User: The target is a HAD family hydrolase from Flavobacteriaceae: MKTILVDAWNTFITESGIDPEIMALLDRFPNPKIIVTNANEEEQAAFGMVNLPYPLYSMSHHPDKTDPYYFECLLKAYELKAEDTVYFEHNADAVASAAAVGIKTHWYDKDLRDHKKLQEFLERSM

The starting nanobody, numbered sequentially along its chain, is: DVQLVESGGGLVQPGGSLRLSCAASESIAGVNALAWYRQGPGEQRELVAVITRKGYIYYADSVKGRFTISRDNAKNMVYLLMSNLRPEDTAVYYCNRDTDAPWGQGTQVTVSS

Structure prediction before any mutation:
Amino acid sequence: MKTILVDAWNTFITESGIDPEIMALLDRFPNPKIIVTNANEEEQAAFGMVNLPYPLYSMSHHPDKTDPYYFECLLKAYELKAEDTVYFEHNADAVASAAAVGIKTHWYDKDLRDHKKLQEFLERSM
Amino acid sequence: DVQLVESGGGLVQPGGSLRLSCAASESIAGVNALAWYRQGPGEQRELVAVITRKGYIYYADSVKGRFTISRDNAKNMVYLLMSNLRPEDTAVYYCNRDTDAPWGQGTQVTVSS
Repeated sequence: MKTILVDAWNTFITESGIDPEIMALLDRFPNPKIIVTNANEEEQAAFGMVNLPYPLYSMSHHPDKTDPYYFECLLKAYELKAEDTVYFEHNADAVASAAAVGIKTHWYDKDLRDHKKLQEFLERSM
Repeated sequence: DVQLVESGGGLVQPGGSLRLSCAASESIAGVNALAWYRQGPGEQRELVAVITRKGYIYYADSVKGRFTISRDNAKNMVYLLMSNLRPEDTAVYYCNRDTDAPWGQGTQVTVSS
């Protein structure tokens, strides 16, 4: 069963809180979910990344998701293989970073917020 | 703020090649990621290719093996070399530095006989 990595700020959570359509969509999948962020603990509190429904992974900027090492460490920490992991993310450099370690990744347009495209990605990647 | 202007689009036959250019108003050497996106008729915008400052490259599955992204930091240019073009590659192509930057006008690529 594949694990779904979920980008935090500007994707799963915004100033308006957790995106209810993304939450509802993810809840339709029995797959494990991990929220991924650059934010350290202070920033997590400031951005409202508290009491989230899924585990949160951060390296507190050491490094940021722009470095493939972030994803290498994440895979090791959760004992995951890249081929058993999928990801959606709004930031193009993090998309490239995750893809460099072999994680199948969907670019999520944070302004358009196309949940039909996201659903199609998740369905075909399982 | 770095401004990015797309050019090099045009009409091309299936199987042809085209090189898109993205000219930056300022140095791109410090820009973490530069990317090409496209929006086809009646379609939503999709990410096509990314090149990061550290040299990591991403391609969408639909273009992998046919398109090549590159950056020339000395000339403040980003390129997309498109080969073996197909009608489904018909789109307005956009260059952008990240998802927070405003979109430019784009450059139209039309693949038709």

Expert: Every structure and binding effect discussed here is computed rather than measured.

User: In the first trial, would the nanobody's D100->S variant outcompete the starting design for the target?

Expert: Plausibly not; they are predicted to be evenly matched. In CDR3, D100 forms a salt bridge with target K110. The shorter, uncharged serine only grazes that lysine, and binder L47 loses contact with target V95, so the salt bridge seems dispensable. The starting design remains the template, the best design so far, on which each trial builds.

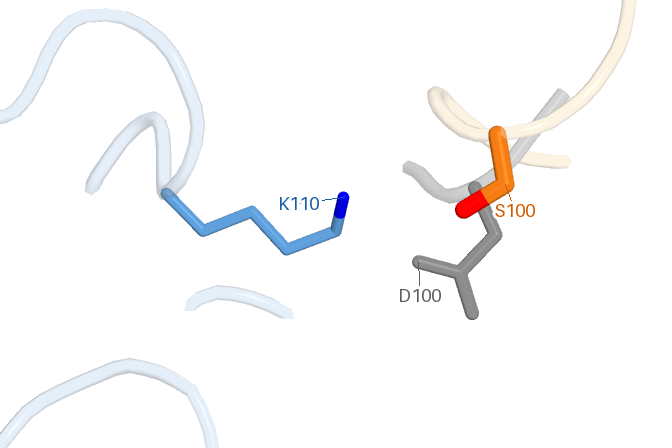
D100->S is shown beside target K110, with the old side chain gray, the new one orange and target residues blue. Here and below, any dashes link polar atoms that lie close in one sampled model; the text goes by what most predictions agree on, which may be fewer bonds.

User: What's the verdict on G30->S/V31->I/D98->S?

Expert: Unfavourable, with weaker predicted binding. G30 and V31 in CDR1 and D98 in CDR3 have no consistent target contacts in the template, and the variant cannot be placed reliably. The contacts don't explain this loss, and the template stays.

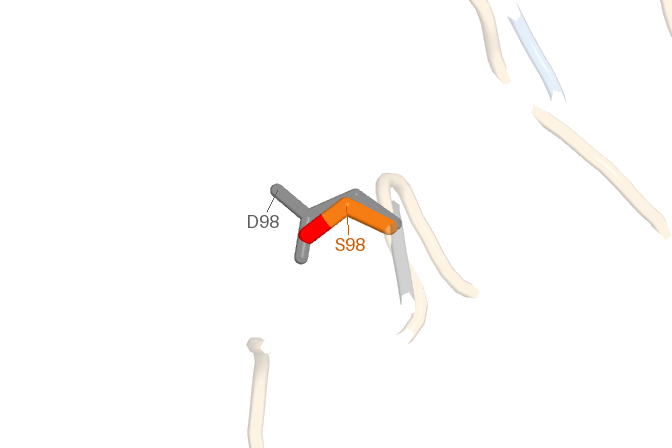
D98->S is shown with no target residue near enough to draw.

User: Would A35->I/Y58->W/D100->F be a gain or a loss for binding?

Expert: A predicted loss. In the template, A35 in CDR1 brushes target A92, Y58 in CDR2 rests on target V95, A96 and A99, and D100 pairs with target K110. All three mutations add bulk, which might spoil the fit, but the variant's placement is uncertain and this trial cannot separate their effects.

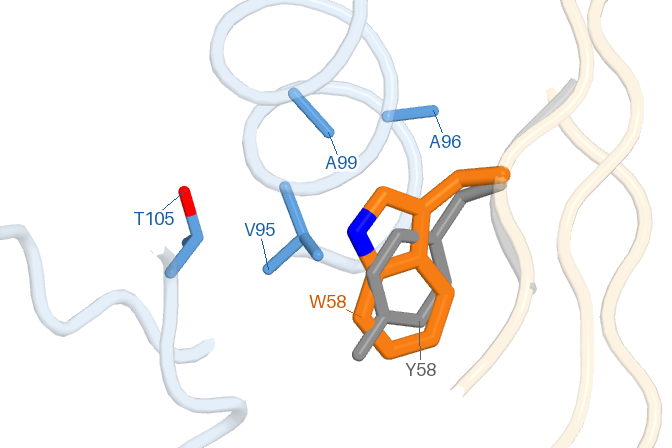
Y58->W is overlaid on the template's pose beside target V95, A96, A99 and T105.

User: Would A35->I alone outcompete the template?

Expert: No, it is expected to lose. Alanine makes only glancing contact with target A92, and with isoleucine no convincing complex emerges. A larger, branched side chain may crowd either the target helix or the nanobody's own neighbouring residues.

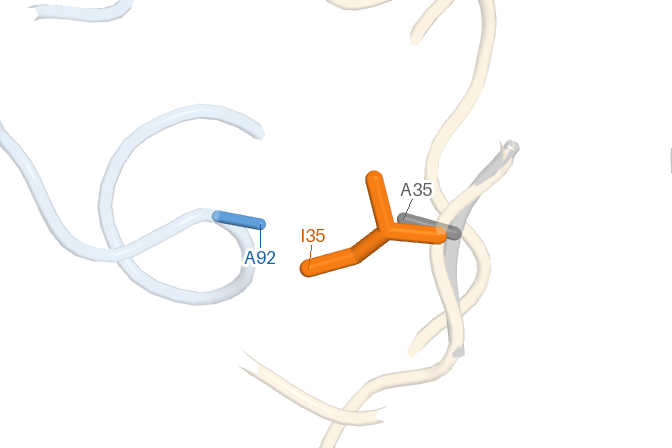
A35->I is overlaid on the template's pose next to target A92.

User: What's the verdict on Y58->Q?

Expert: Unfavourable: modelled binding weakens. The tyrosine covers a nonpolar helical patch formed by target V95, A96 and A99. The glutamine variant has no dependable binding geometry, perhaps because a flexible, polar side chain is a poor substitute for that broad ring.

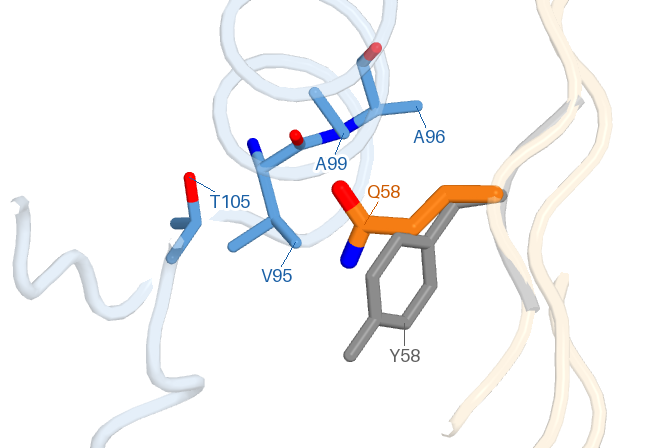
Y58->Q is superimposed on the template's pose near target V95, A96, A99 and T105.

User: Would Y56->I be a gain or a loss?

Expert: A gain in predicted binding. Y56 in CDR2 lies against target P68, while isoleucine keeps that contact and also reaches target A96. Its compact, branched hydrocarbon probably fits better between these two nonpolar helical residues. Y56->I is carried forward in the new template.

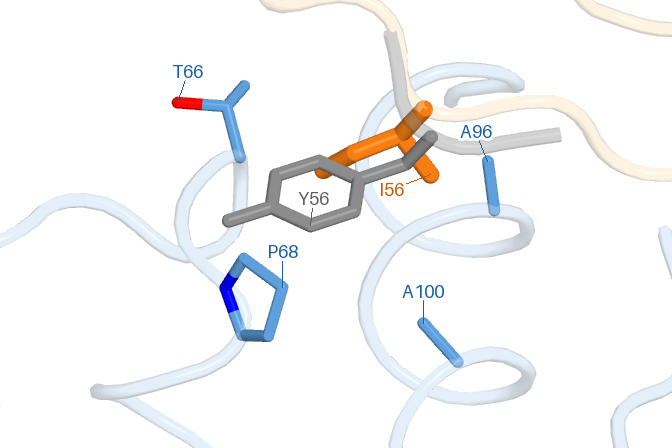
Y56->I is shown among target T66, P68, A96 and A100.

User: Would the A33->W variant outcompete this template?

Expert: No, it is predicted to lose by a wide margin. A33 in CDR1 sits against target D93, and with tryptophan there the nanobody has no well-defined position on the target. A spot that suits a methyl group probably cannot hold a double ring.

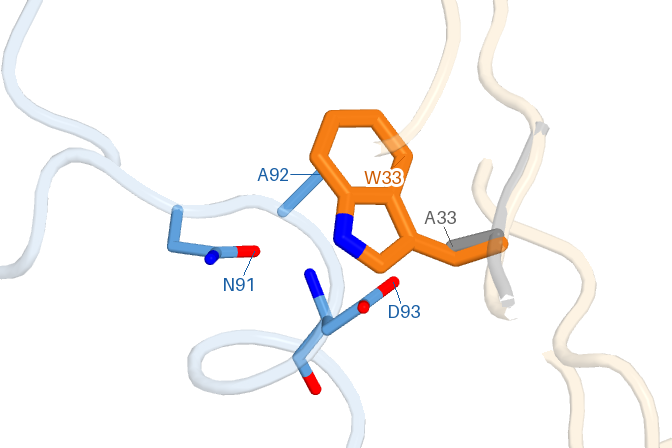
A33->W is laid onto the template's pose beside target N91, A92 and D93.

User: What's the verdict on A33->H?

Expert: Strongly unfavourable, with much weaker computed binding. Alanine's contact with target D93 again gives way to an uncertain complex. Histidine could in principle hydrogen bond to an aspartate, so this result, together with tryptophan's, suggests that space is the constraint.

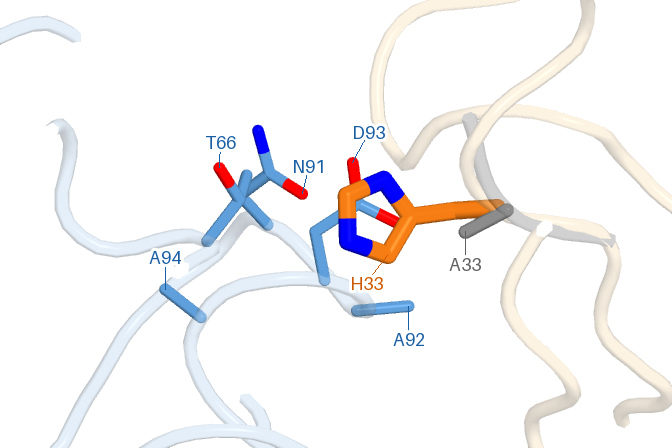
A33->H is laid onto the template's pose near target T66, N91, A92, D93 and A94.

User: Would T52->V/I56->V/D100->I be a gain or a loss?

Expert: A large predicted loss. In the template, T52 in CDR2 skims target D93 and A96, I56 contacts target P68 and A96, and D100 pairs with target K110. The mutations remove a hydroxyl, shorten a packing side chain and replace a charge with hydrocarbon. Any of these could matter, and the variant yields no trustworthy arrangement to inspect.

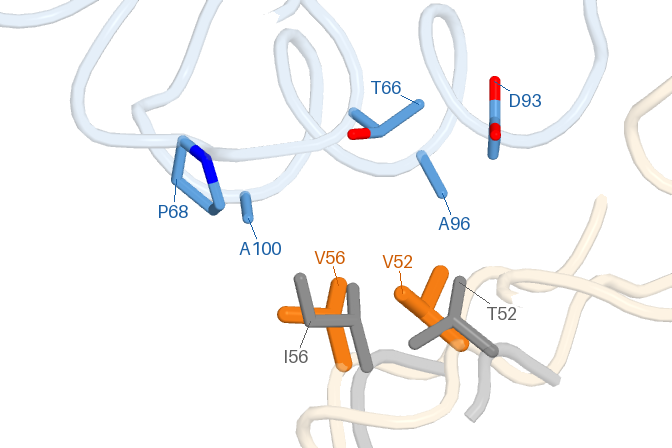
T52->V/I56->V is shown with target T66, P68, D93, A96 and A100.

User: Would the K54->R variant outcompete the template?

Expert: Yes, the prediction is that it would. K54 in CDR2 forms a salt bridge with D67 in a target loop. Arginine preserves the bridge and also packs against that aspartate, so its broad, flat charged group probably offers a closer fit. The template now carries K54->R/Y56->I.

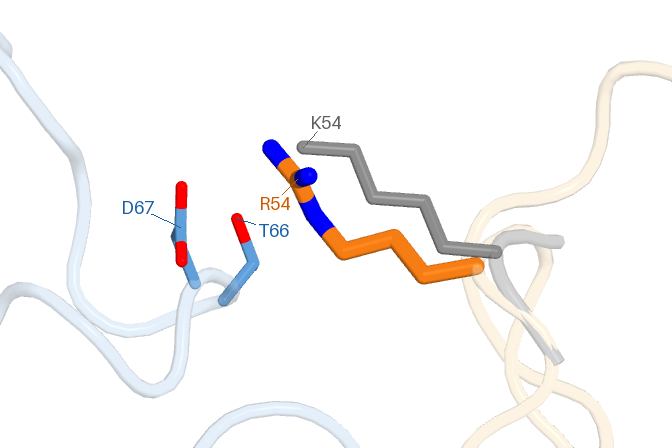
K54->R is shown beside target T66 and D67.

User: What's the verdict on N32->K?

Expert: Neutral. Predicted binding is about the same. N32 in CDR1 makes only marginal contact with target D93, and so does lysine. A positive charge near an aspartate might seem attractive, but no salt bridge appears. The template keeps N32.

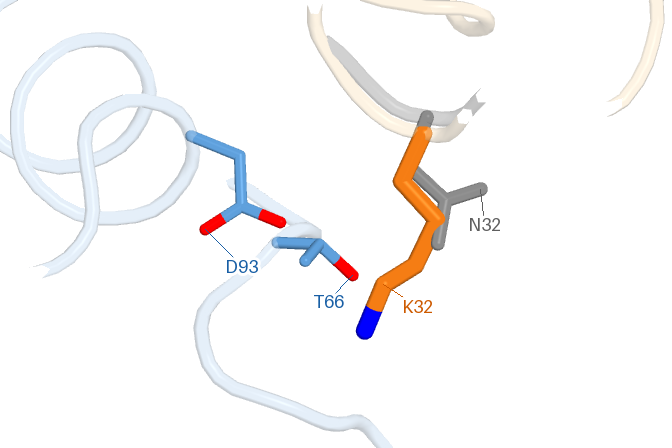
N32->K is shown near target T66 and D93.

User: Would Y58->H be a gain or a loss?

Expert: A large loss in modelled binding. Tyrosine spans target V95, A96 and A99, whereas the histidine variant cannot be positioned with confidence. Having a ring is apparently not enough, as histidine's is smaller and more polar.

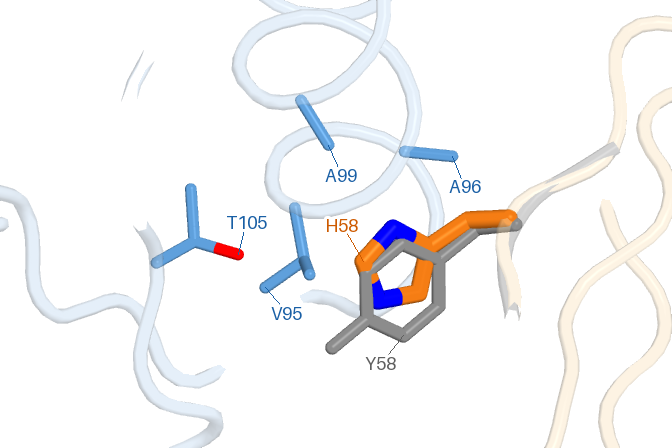
Y58->H is overlaid on the template's pose beside target V95, A96, A99 and T105.

User: Would the Y58->R variant outcompete the template?

Expert: No, it is expected to fall far behind. Arginine brings a charge to where tyrosine meets target V95, A96 and A99, and no clear binding mode results. Like glutamine and histidine, it suggests that this patch prefers a broad, largely nonpolar partner.

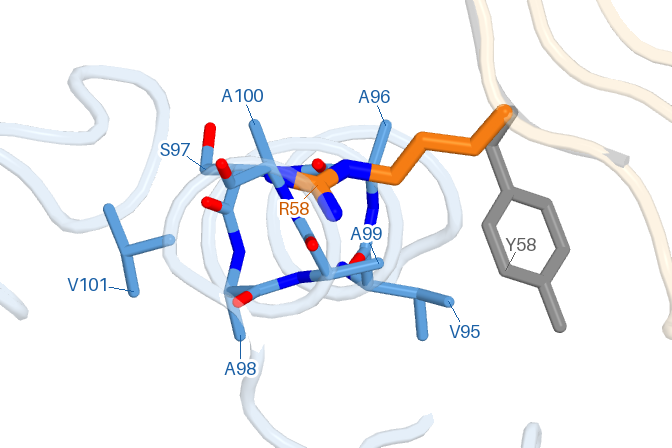
Y58->R is overlaid on the template's pose along target residues V95 through V101.

User: What's the verdict on I28->V/R53->K/D100->S?

Expert: Favourable: predicted binding improves. Position 28 in CDR1 and position 53 in CDR2 have no persistent target contact before or after, while S100 replaces the salt bridge to target K110 with a hydrogen bond. Elsewhere, binder R54 gains a hydrogen bond to the backbone of target T66, and binder D98 now hydrogen bonds to target N91 and rests against target D93.

The loops may be settling differently, but no single mutation can take the credit, and D100->S alone is neutral in the starting design. All three join the template.

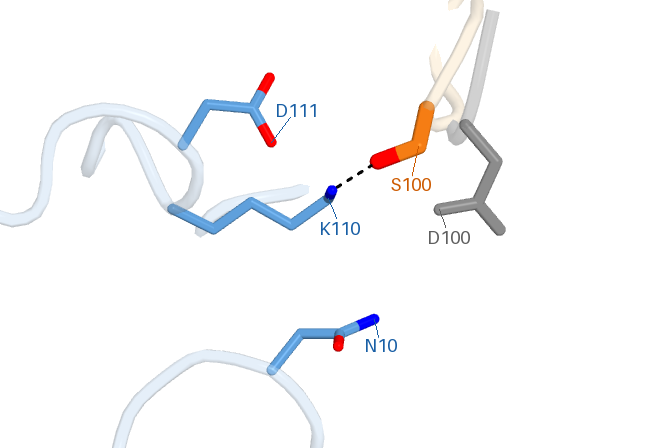
D100->S is shown with target N10, K110 and D111.

User: Would R54->N/Y58->L/S100->Q be a gain or a loss?

Expert: A predicted loss. N54 gives up arginine's contacts with target T66 and D67, and Q100 loses the hydrogen bond to target K110. Binder L47 also loses its packing against target A92 and V95, and binder D98 its hydrogen bond to target N91. L58 still covers target V95, A96 and A99, so the other two mutations look likelier causes, though none is tested alone.

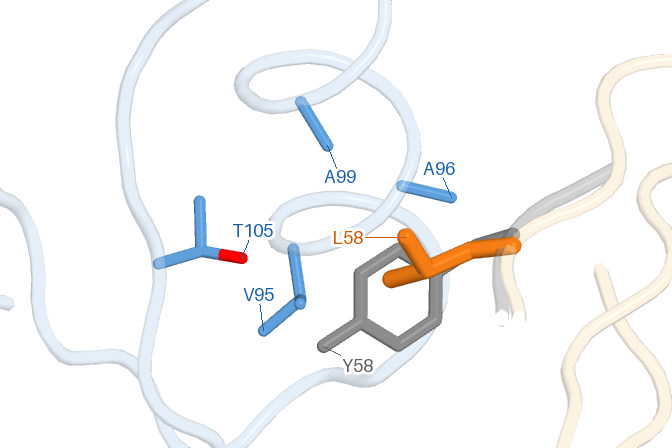
Y58->L is shown against target V95, A96, A99 and T105.

User: Would the T99->Y variant outcompete the template?

Expert: No, its computed binding is far weaker. In the template, T99 in CDR3 only brushes target N91, and the tyrosine variant has no reliable placement. The large ring may crowd the target or disturb the loop that presents binder D98 and S100. Light contact need not mean spare room.

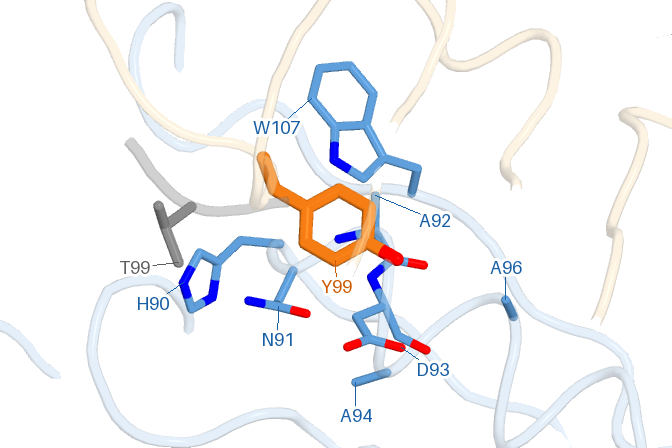
T99->Y is laid onto the template's pose near target H90, N91, A92, D93 and W107.

User: Which design is best overall?

Expert: The template carrying I28->V/R53->K/K54->R/Y56->I/D100->S is predicted to bind far better than the starting design, with a confidently modelled interface. Its sequence is: DVQLVESGGGLVQPGGSLRLSCAASESVAGVNALAWYRQGPGEQRELVAVITKRGIIYYADSVKGRFTISRDNAKNMVYLLMSNLRPEDTAVYYCNRDTSAPWGQGTQVTVSS

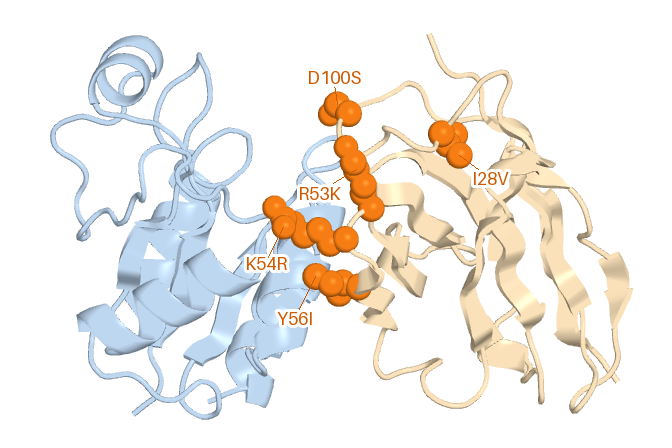
The whole final complex shows the target in pale blue and the binder in pale orange, with side chains that differ from the start as orange spheres.

User: What does this target want from a binder?

Expert: The predictions favour nonpolar packing on its helical surface. Binder Y58 covers target V95, A96 and A99, a branched I56 links target P68 and A96, and binder L47 and V50 meet target A92 and its neighbours. Framework residues Y37, R45, L47 and W103 gather around target W107, while binder Q44 and W103 hydrogen bond to target D114 and D111 respectively, although no trial varies these framework positions.

The target's loops favour polar partners: arginine at binder position 54 for target D67 and the T66 backbone, binder D98 for target N91, and serine or aspartate at binder position 100 for target K110. Binder V28 and K53 belong to the best design, but their individual roles are unresolved.

The predictions argue against bulky replacements for binder A33, A35 and T99, and against glutamine, histidine or arginine in place of binder Y58.